# Designing a minibinder for ribulose-phosphate 3-epimerase

The surface covered by this binder was a patch of helices and loops on a bacterial ribulose-phosphate 3-epimerase, where charged and polar side chains lay beside a cluster of hydrophobic ones.

Target sequence: MIPSDDSIRSTFQILPSILSSDFCRLGEQVHELEQAGCQVLHLDVMDGHFVPNLTIGPPLVKSLSKGTEMAFDVHLMVTDPDQWTEAFDFPNTRCITVHAEAGCHVHRSLQKIRDQGKMAGLALNPATPLEILEYLWPSLDLILLMTVNPGFGGQSFIESCRGKIASLRKLIEDRTGGKVILEIDGGVHSGNLEELAGLGAQWVVTGNALFSQGQLSRDYRAFQQKGCSAWPGFSS

Starting binder, 78 residues: GITVTFKSSDYANFLRDVKGSYDMYKDDDDPDALFYFEYGSQYTDVKPNLSMSQLEQLYEKAKNYEDSGGEYITLDLN

Computed backbone of the complex, before any changes:
Amino acid sequence: MIPSDDSIRSTFQILPSILSSDFCRLGEQVHELEQAGCQVLHLDVMDGHFVPNLTIGPPLVKSLSKGTEMAFDVHLMVTDPDQWTEAFDFPNTRCITVHAEAGCHVHRSLQKIRDQGKMAGLALNPATPLEILEYLWPSLDLILLMTVNPGFGGQSFIESCRGKIASLRKLIEDRTGGKVILEIDGGVHSGNLEELAGLGAQWVVTGNALFSQGQLSRDYRAFQQKGCSAWPGFSS
Amino acid sequence: GITVTFKSSDYANFLRDVKGSYDMYKDDDDPDALFYFEYGSQYTDVKPNLSMSQLEQLYEKAKNYEDSGGEYITLDLN
């Protein structure tokens, strides 16, 4: 059992997205990441309806949970997400994130996740305005800003999201005293990581930049160290 | 050597990204390490493996580029 640990909530973290892994070597790659010091894996769940792709289900995540002590950040890119929050609730699961655009009753969905004892996350697509958060702050543990359109790995970072990251960081400081995690997902690479962390991205999902070069441990450690050094630590 | 060609309209973004990669890896103590230019497809069709020397050259040449008015910028690495 993985106990609740506030240290990952208060620190900068690179979250490798297993979507970019070699699924035929997933156990080996997850072990390599764990040995490199990685603490949180990002799990992209796509249902073919919310996004035009189909990815992973509970049996894969169950198998992973038996082979690692790392925490899981479950990103539900699904319609009707309430039926899936329990299905992906394993001992490793630390955060479950639903999309604001998924057509669910968001306030209720966030409360359901918290009632399961997990951090409740809300993901926003690039075009979704931050004003949707106005009445949700007491229910949120994490906000995921998509910095690409969800559905596929390897996309380029959407440049207009820089301002959105900075605006959200200010809102998190103003409304919560820095207690909500700002996560980003999409288009992060060695060239933009430092700046994005400096703008206030705290949890940074990274895929192809870590997995595509055959140097997983080296690249994970480089990203984690650079981002940690650049992230100003917005807790007071 | 390696030739890197990109649109002049991308210069500011290209320089920013190359600087970020250089800063991330400049303290790597393996002189034979190669670094894949993972975001090259945003700027060019070629994704070369760069030595640390070539990454440094790329950064210095991009930083010191003098505008010639062309639609494309070409940087040659050893």

The binder met the patch mainly through its first helix and second strand. A script chose the substitutions, and each trial was built on the running best and compared with it. All structures and binding effects here are model predictions, and experiments might show something different.

Trial 1. In comparison to the starting design, the binder carrying R16→A, S21→N and E38→D showed a large loss of predicted affinity. Originally, R16 in the first helix formed a salt bridge with target E159, S21 hydrogen-bonded to target S190 and the backbone of G191, and E38 in the second strand lay against target H189. Alanine could not keep that salt bridge, but the variant had no reliable modelled placement, and blame could not be divided among the substitutions.

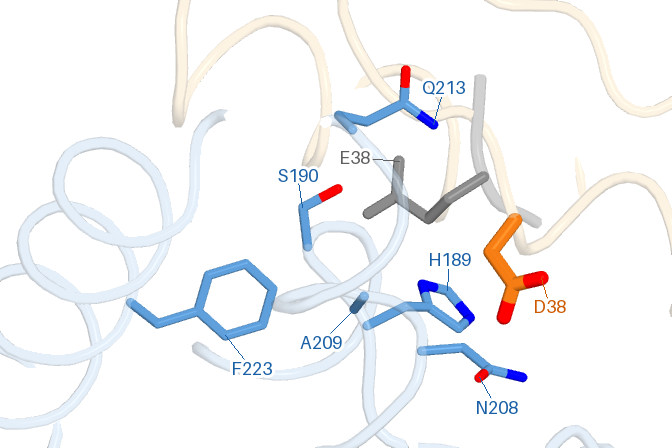
E38→D near target H189, S190 and A209, with the old side chain in gray, the new one in orange and target residues in blue. These views use one predicted model apiece and draw its polar contacts as dashes; the text follows the consensus of the predictions, so the two can differ.

Trial 2. Grafting Y25→H and E38→D onto the running best loosened its predicted grip. The shorter D38 still reached target H189. In the first helix, Y25 had hydrogen-bonded to target D219 and rested against A222, whereas histidine leaned on target S190. The lost reach of tyrosine may have mattered, though neither substitution was tested alone.

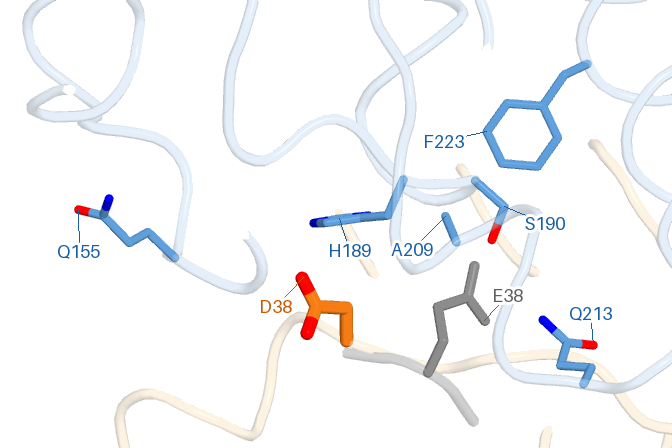
E38→D beside target H189, S190 and Q213.

Trial 3. The affinity of the R16→H, Y25→V and Y39→F variant was estimated to be far lower than that of the running best. The substitutions removed the arginine that paired with target E159, the tyrosine that bonded to target D219, and the hydroxyl of a strand residue touching target H189. No dependable complex emerged to show which mattered most.

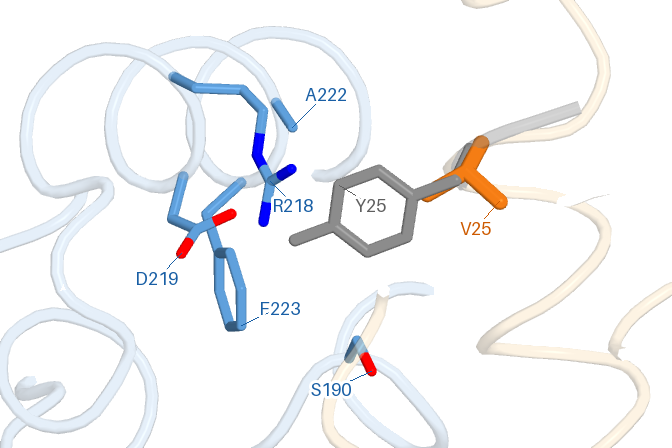
Y25→V near target R218, D219 and A222, with the variant laid onto the earlier design's pose.

Trial 4. Variant R16→L was predicted to be affinity-lowering. Arginine had bridged to target E159 despite sitting near the positive target R162, while leucine only grazed target G191. This lone substitution suggested that the salt bridge was worth more than relief from the nearby like charge. The starting design remained the running best.

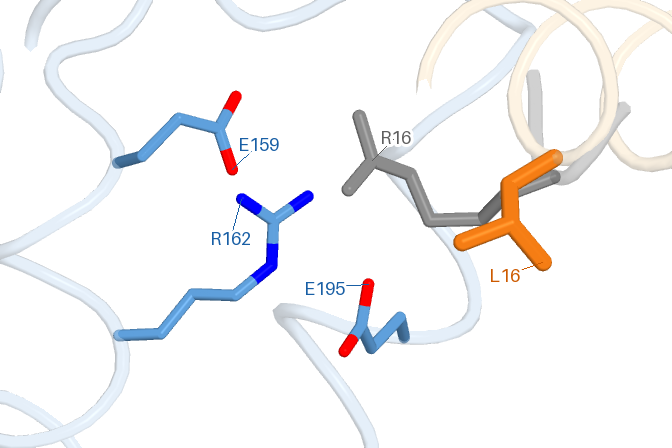
R16→L near target E159, R162 and E195.

Trial 5. The pair M24→F and G70→A probably made a better binder, according to the prediction. M24, in the first helix, had nestled among target S190, L193, A222, F223 and K226. Phenylalanine kept these neighbors except L193 and added a backbone hydrogen bond to K226. Nearby, binder Y25 left target D219 and A222 for S190, and binder D23 no longer sat close to the like-charged target E194. An aromatic ring plausibly suited this largely hydrophobic site, but the loop substitution at 70, though without steady target contact, could also have contributed. Both were carried forward.

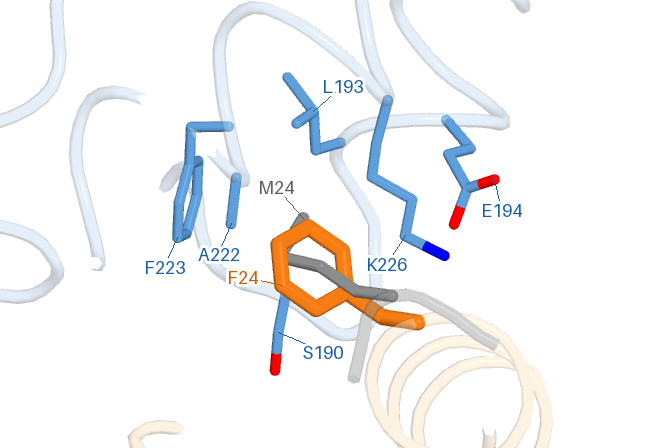
M24→F among target S190, L193, A222, F223 and K226.

Trial 6. Against the new running best, the F24→D and Q42→H variant lost heavily on predicted affinity. Loop residue Q42 had only brushed target S156, whereas F24 had been surrounded by target side chains. The variant could not be placed with confidence. Burying a carboxylate beside target A222 and F223 seemed the likelier problem, although this pair could not establish that.

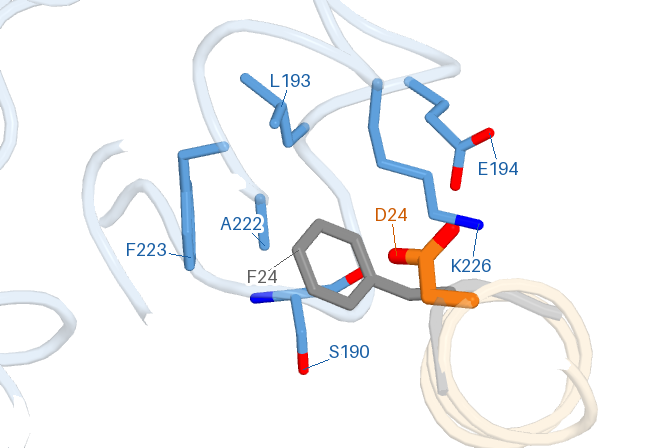
F24→D near target L193, A222 and F223, with the variant laid onto the earlier design's pose.

Trial 7. In comparison to the running best, the binder carrying F24→M and A33→I showed a loss of modelled affinity. Methionine regained target L193 but gave up the backbone bond to K226, and binder D23 again lay close to target E194. In the loop, isoleucine pressed against target R218, which alanine had hardly reached. The added contact brought no net benefit, and the cause of the loss remained open.

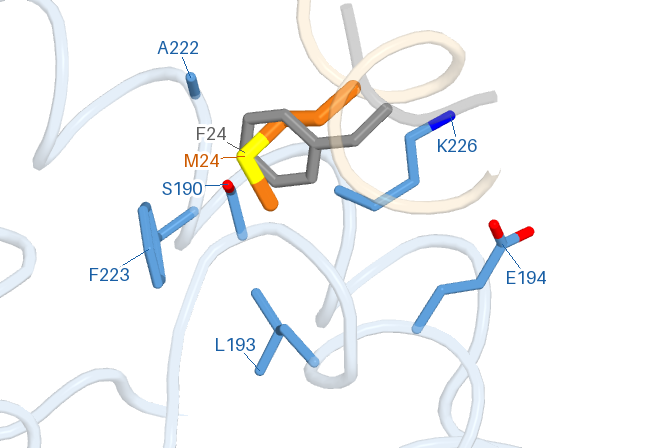
F24→M among target L193, A222, F223 and K226.

Trial 8. Grafting D23→N and Y39→D onto the running best weakened its predicted hold. Binder position 23 skimmed target K226 before and after, and position 39 had no steady target contact in either design. The contacts did not explain the result, though replacing a strand tyrosine with aspartate might have unsettled the binder's own fold.

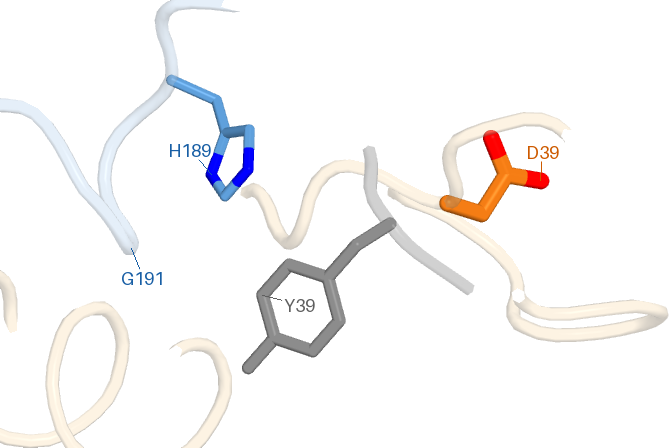
Y39→D near target H189 and G191.

Trial 9. The affinity of the Y36→H and E38→V variant was estimated to be lower than that of the running best. Y36, in the second strand, had spread across target N208, A209, S212 and Q213. Histidine retained only the packing and backbone hydrogen bond with Q213, and valine lost the contact E38 had made with target H189. Both smaller side chains covered less of the target, a plausible reason for the decline.

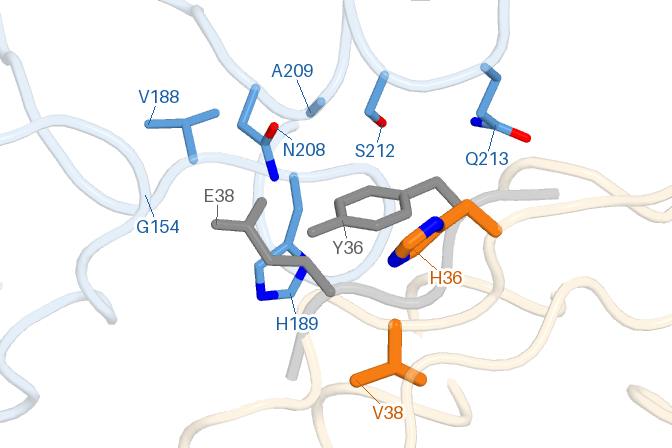
Y36→H and E38→V near target H189, N208, A209, S212 and Q213.

Trial 10. Variant L34→K was predicted to be affinity-enhancing. Leucine in this loop had made only glancing contact with target Q213 and R218. With lysine there, the backbone hydrogen-bonded to R218, although binder Y36 lost touch with target S212. The bond did not require lysine, since L34 had made it in the starting design, so any benefit may have come through loop positioning. K34 joined the running best.

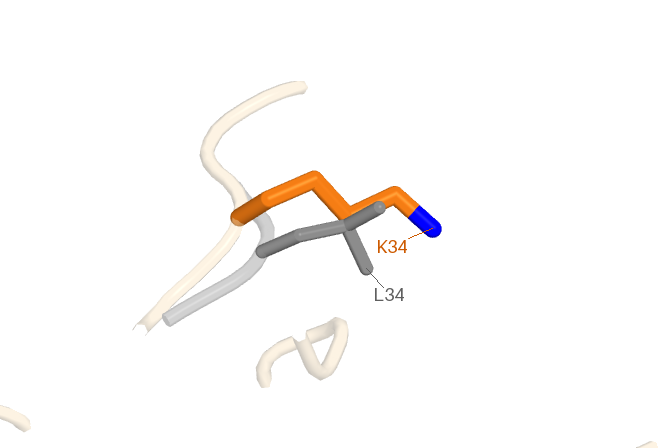
L34→K, with no target residue close enough to be drawn.

Trial 11. The prediction marked Y36→W as probably a worse binder. In the running best, Y36 lay against target A209 and Q213 and made a backbone hydrogen bond to target S190. Tryptophan touched and backbone-bonded to Q213 alone. Binder G40 also lost its backbone bond to target S156, and new salt bridges from binder R16 and D17 to target E195 and R162, respectively, did not make up the difference. Like the smaller histidine, tryptophan missed A209, suggesting that shape mattered more than bulk.

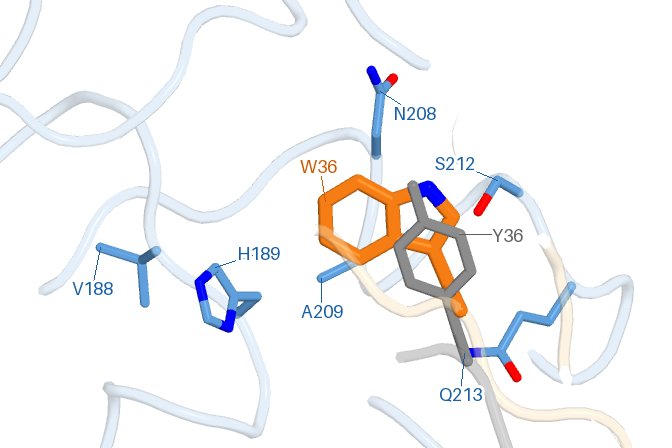
Y36→W beside target N208, A209 and Q213.

Trial 12. Against the running best, the K34→L, P48→A and A62→V variant won on predicted affinity. Restoring leucine removed the backbone bond to target R218, and neither position 48 in the third strand nor position 62 in the second helix touched the target steadily, before or after. The contacts therefore offered no explanation. Alanine's free backbone NH or valine's extra bulk might have helped the fold, but neither was isolated. All three substitutions were carried forward.

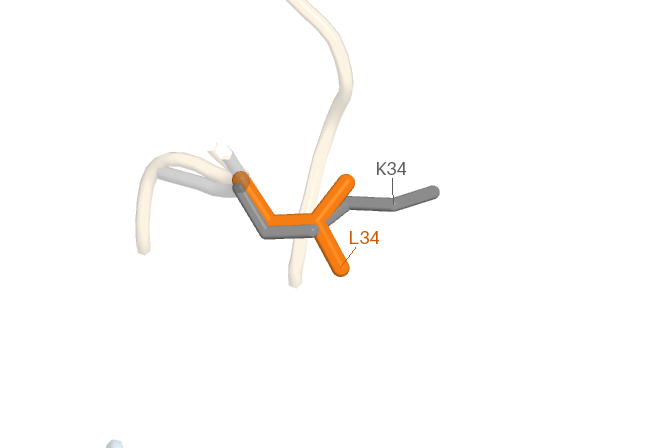
K34→L, with no target residue near enough to appear.

Trial 13. In comparison to the running best, the binder carrying R16→K, G20→S and S21→A showed a large loss of computed affinity. All three sat in the first helix. Lysine paired with target E195 instead of E159 and remained near R162. Serine at 20 gained a hydrogen bond to the backbone of target G191, but alanine at 21 lacked the hydroxyl to keep the bonds to target S190 and G191. Binder D17 also left target H189. A positive charge and a relocated hydroxyl apparently could not reproduce the original geometry.

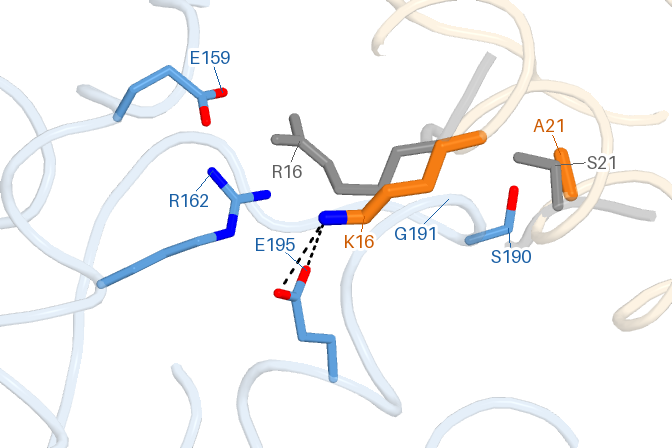
R16→K and S21→A near target E159, R162, S190, G191 and E195.

Trial 14. Grafting F24→D alone onto the running best greatly loosened its predicted grip. Phenylalanine had fitted against target S190, A222, F223 and K226, while the aspartate variant yielded no trustworthy binding arrangement. This substitution was thus sufficient for a large loss, probably because a short, charged side chain left the hydrophobic site unfilled and was costly to bury.

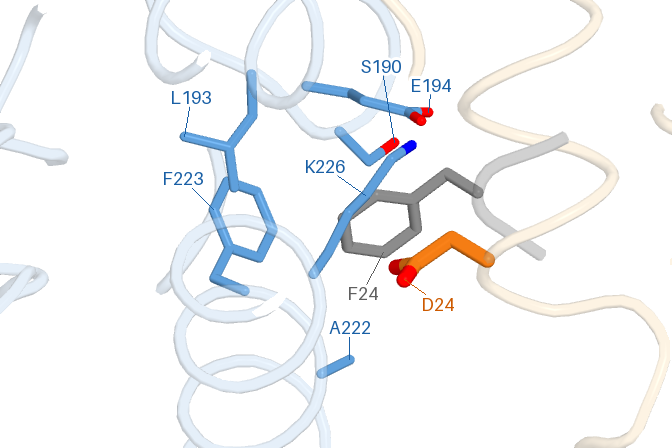
F24→D near target L193, A222, F223 and K226.

Trial 15. The affinity of the F24→M variant was estimated to be close to that of the running best, which kept F24. Methionine occupied the same site and added target L193, without the backbone bond to K226. Binder Y25 regained its bond to target D219, while binder D28 lost a salt bridge with target R218. Either large hydrophobic side chain seemed to serve, which cautioned against attributing trials 5 and 7 to position 24 alone.

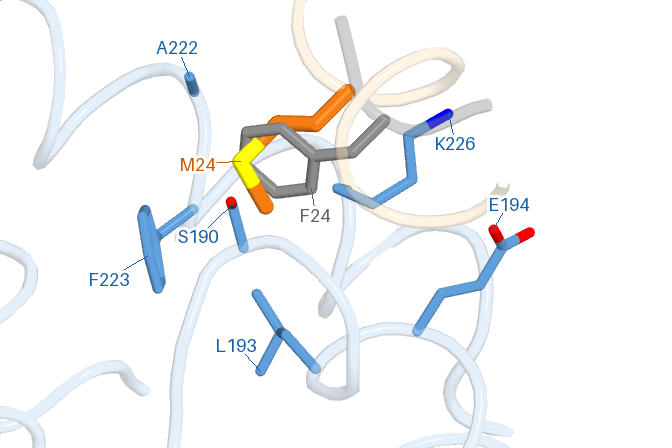
F24→M against target S190, L193, A222 and F223.

Trial 16. Variant F24→S with K47→H was predicted to be strongly affinity-lowering. K47, in the third strand, had only just reached target G154, whereas serine removed the ring lying against target A222 and F223. No credible complex was obtained. The result fitted a need for hydrophobic bulk at 24, although a contribution from K47→H could not be excluded.

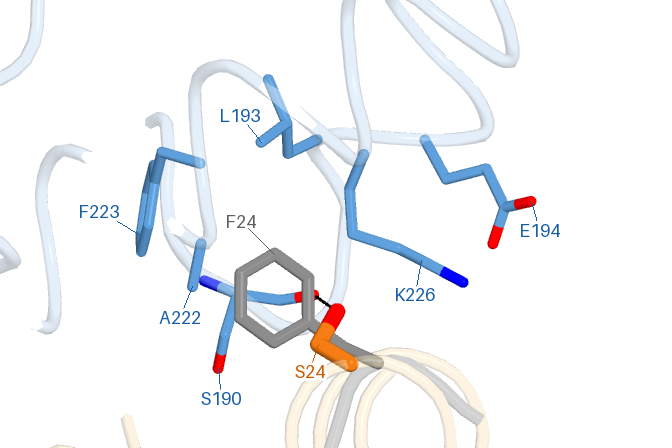
F24→S near target A222, F223 and K226.

The overall best design came from trial 12 and differed from the start by M24→F, P48→A, A62→V and G70→A. It had a confidently modelled interface and was predicted to bind far better than the starting design.

Final sequence: GITVTFKSSDYANFLRDVKGSYDFYKDDDDPDALFYFEYGSQYTDVKANLSMSQLEQLYEKVKNYEDSGAEYITLDLN

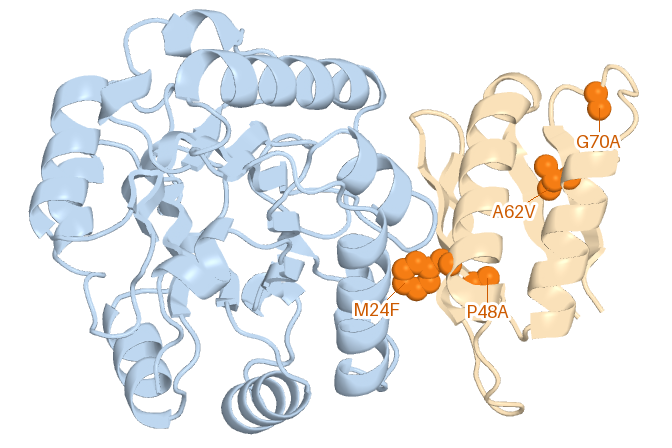
The whole final complex, with the target in pale blue, the binder in pale orange and the side chains that differ from the start as orange spheres.

For this target, the predictions favored a large hydrophobic side chain at binder position 24, either phenylalanine or methionine, against target A222, F223 and K226. They also favored arginine at 16 facing target E159, and tyrosine at 36 across target A209 and Q213. Serine at 21, bonding to target S190 and G191, and glutamate at 38, against target H189, looked worth keeping, though they were only changed alongside other residues. Acidic binder residues complemented the target's arginines in the final model, with D17 pairing with R162, and D28 and D30 with R218. The predictions argued against leucine at 16, tryptophan at 36 and, most strongly, aspartate at 24, where a small polar residue such as serine also looked best avoided.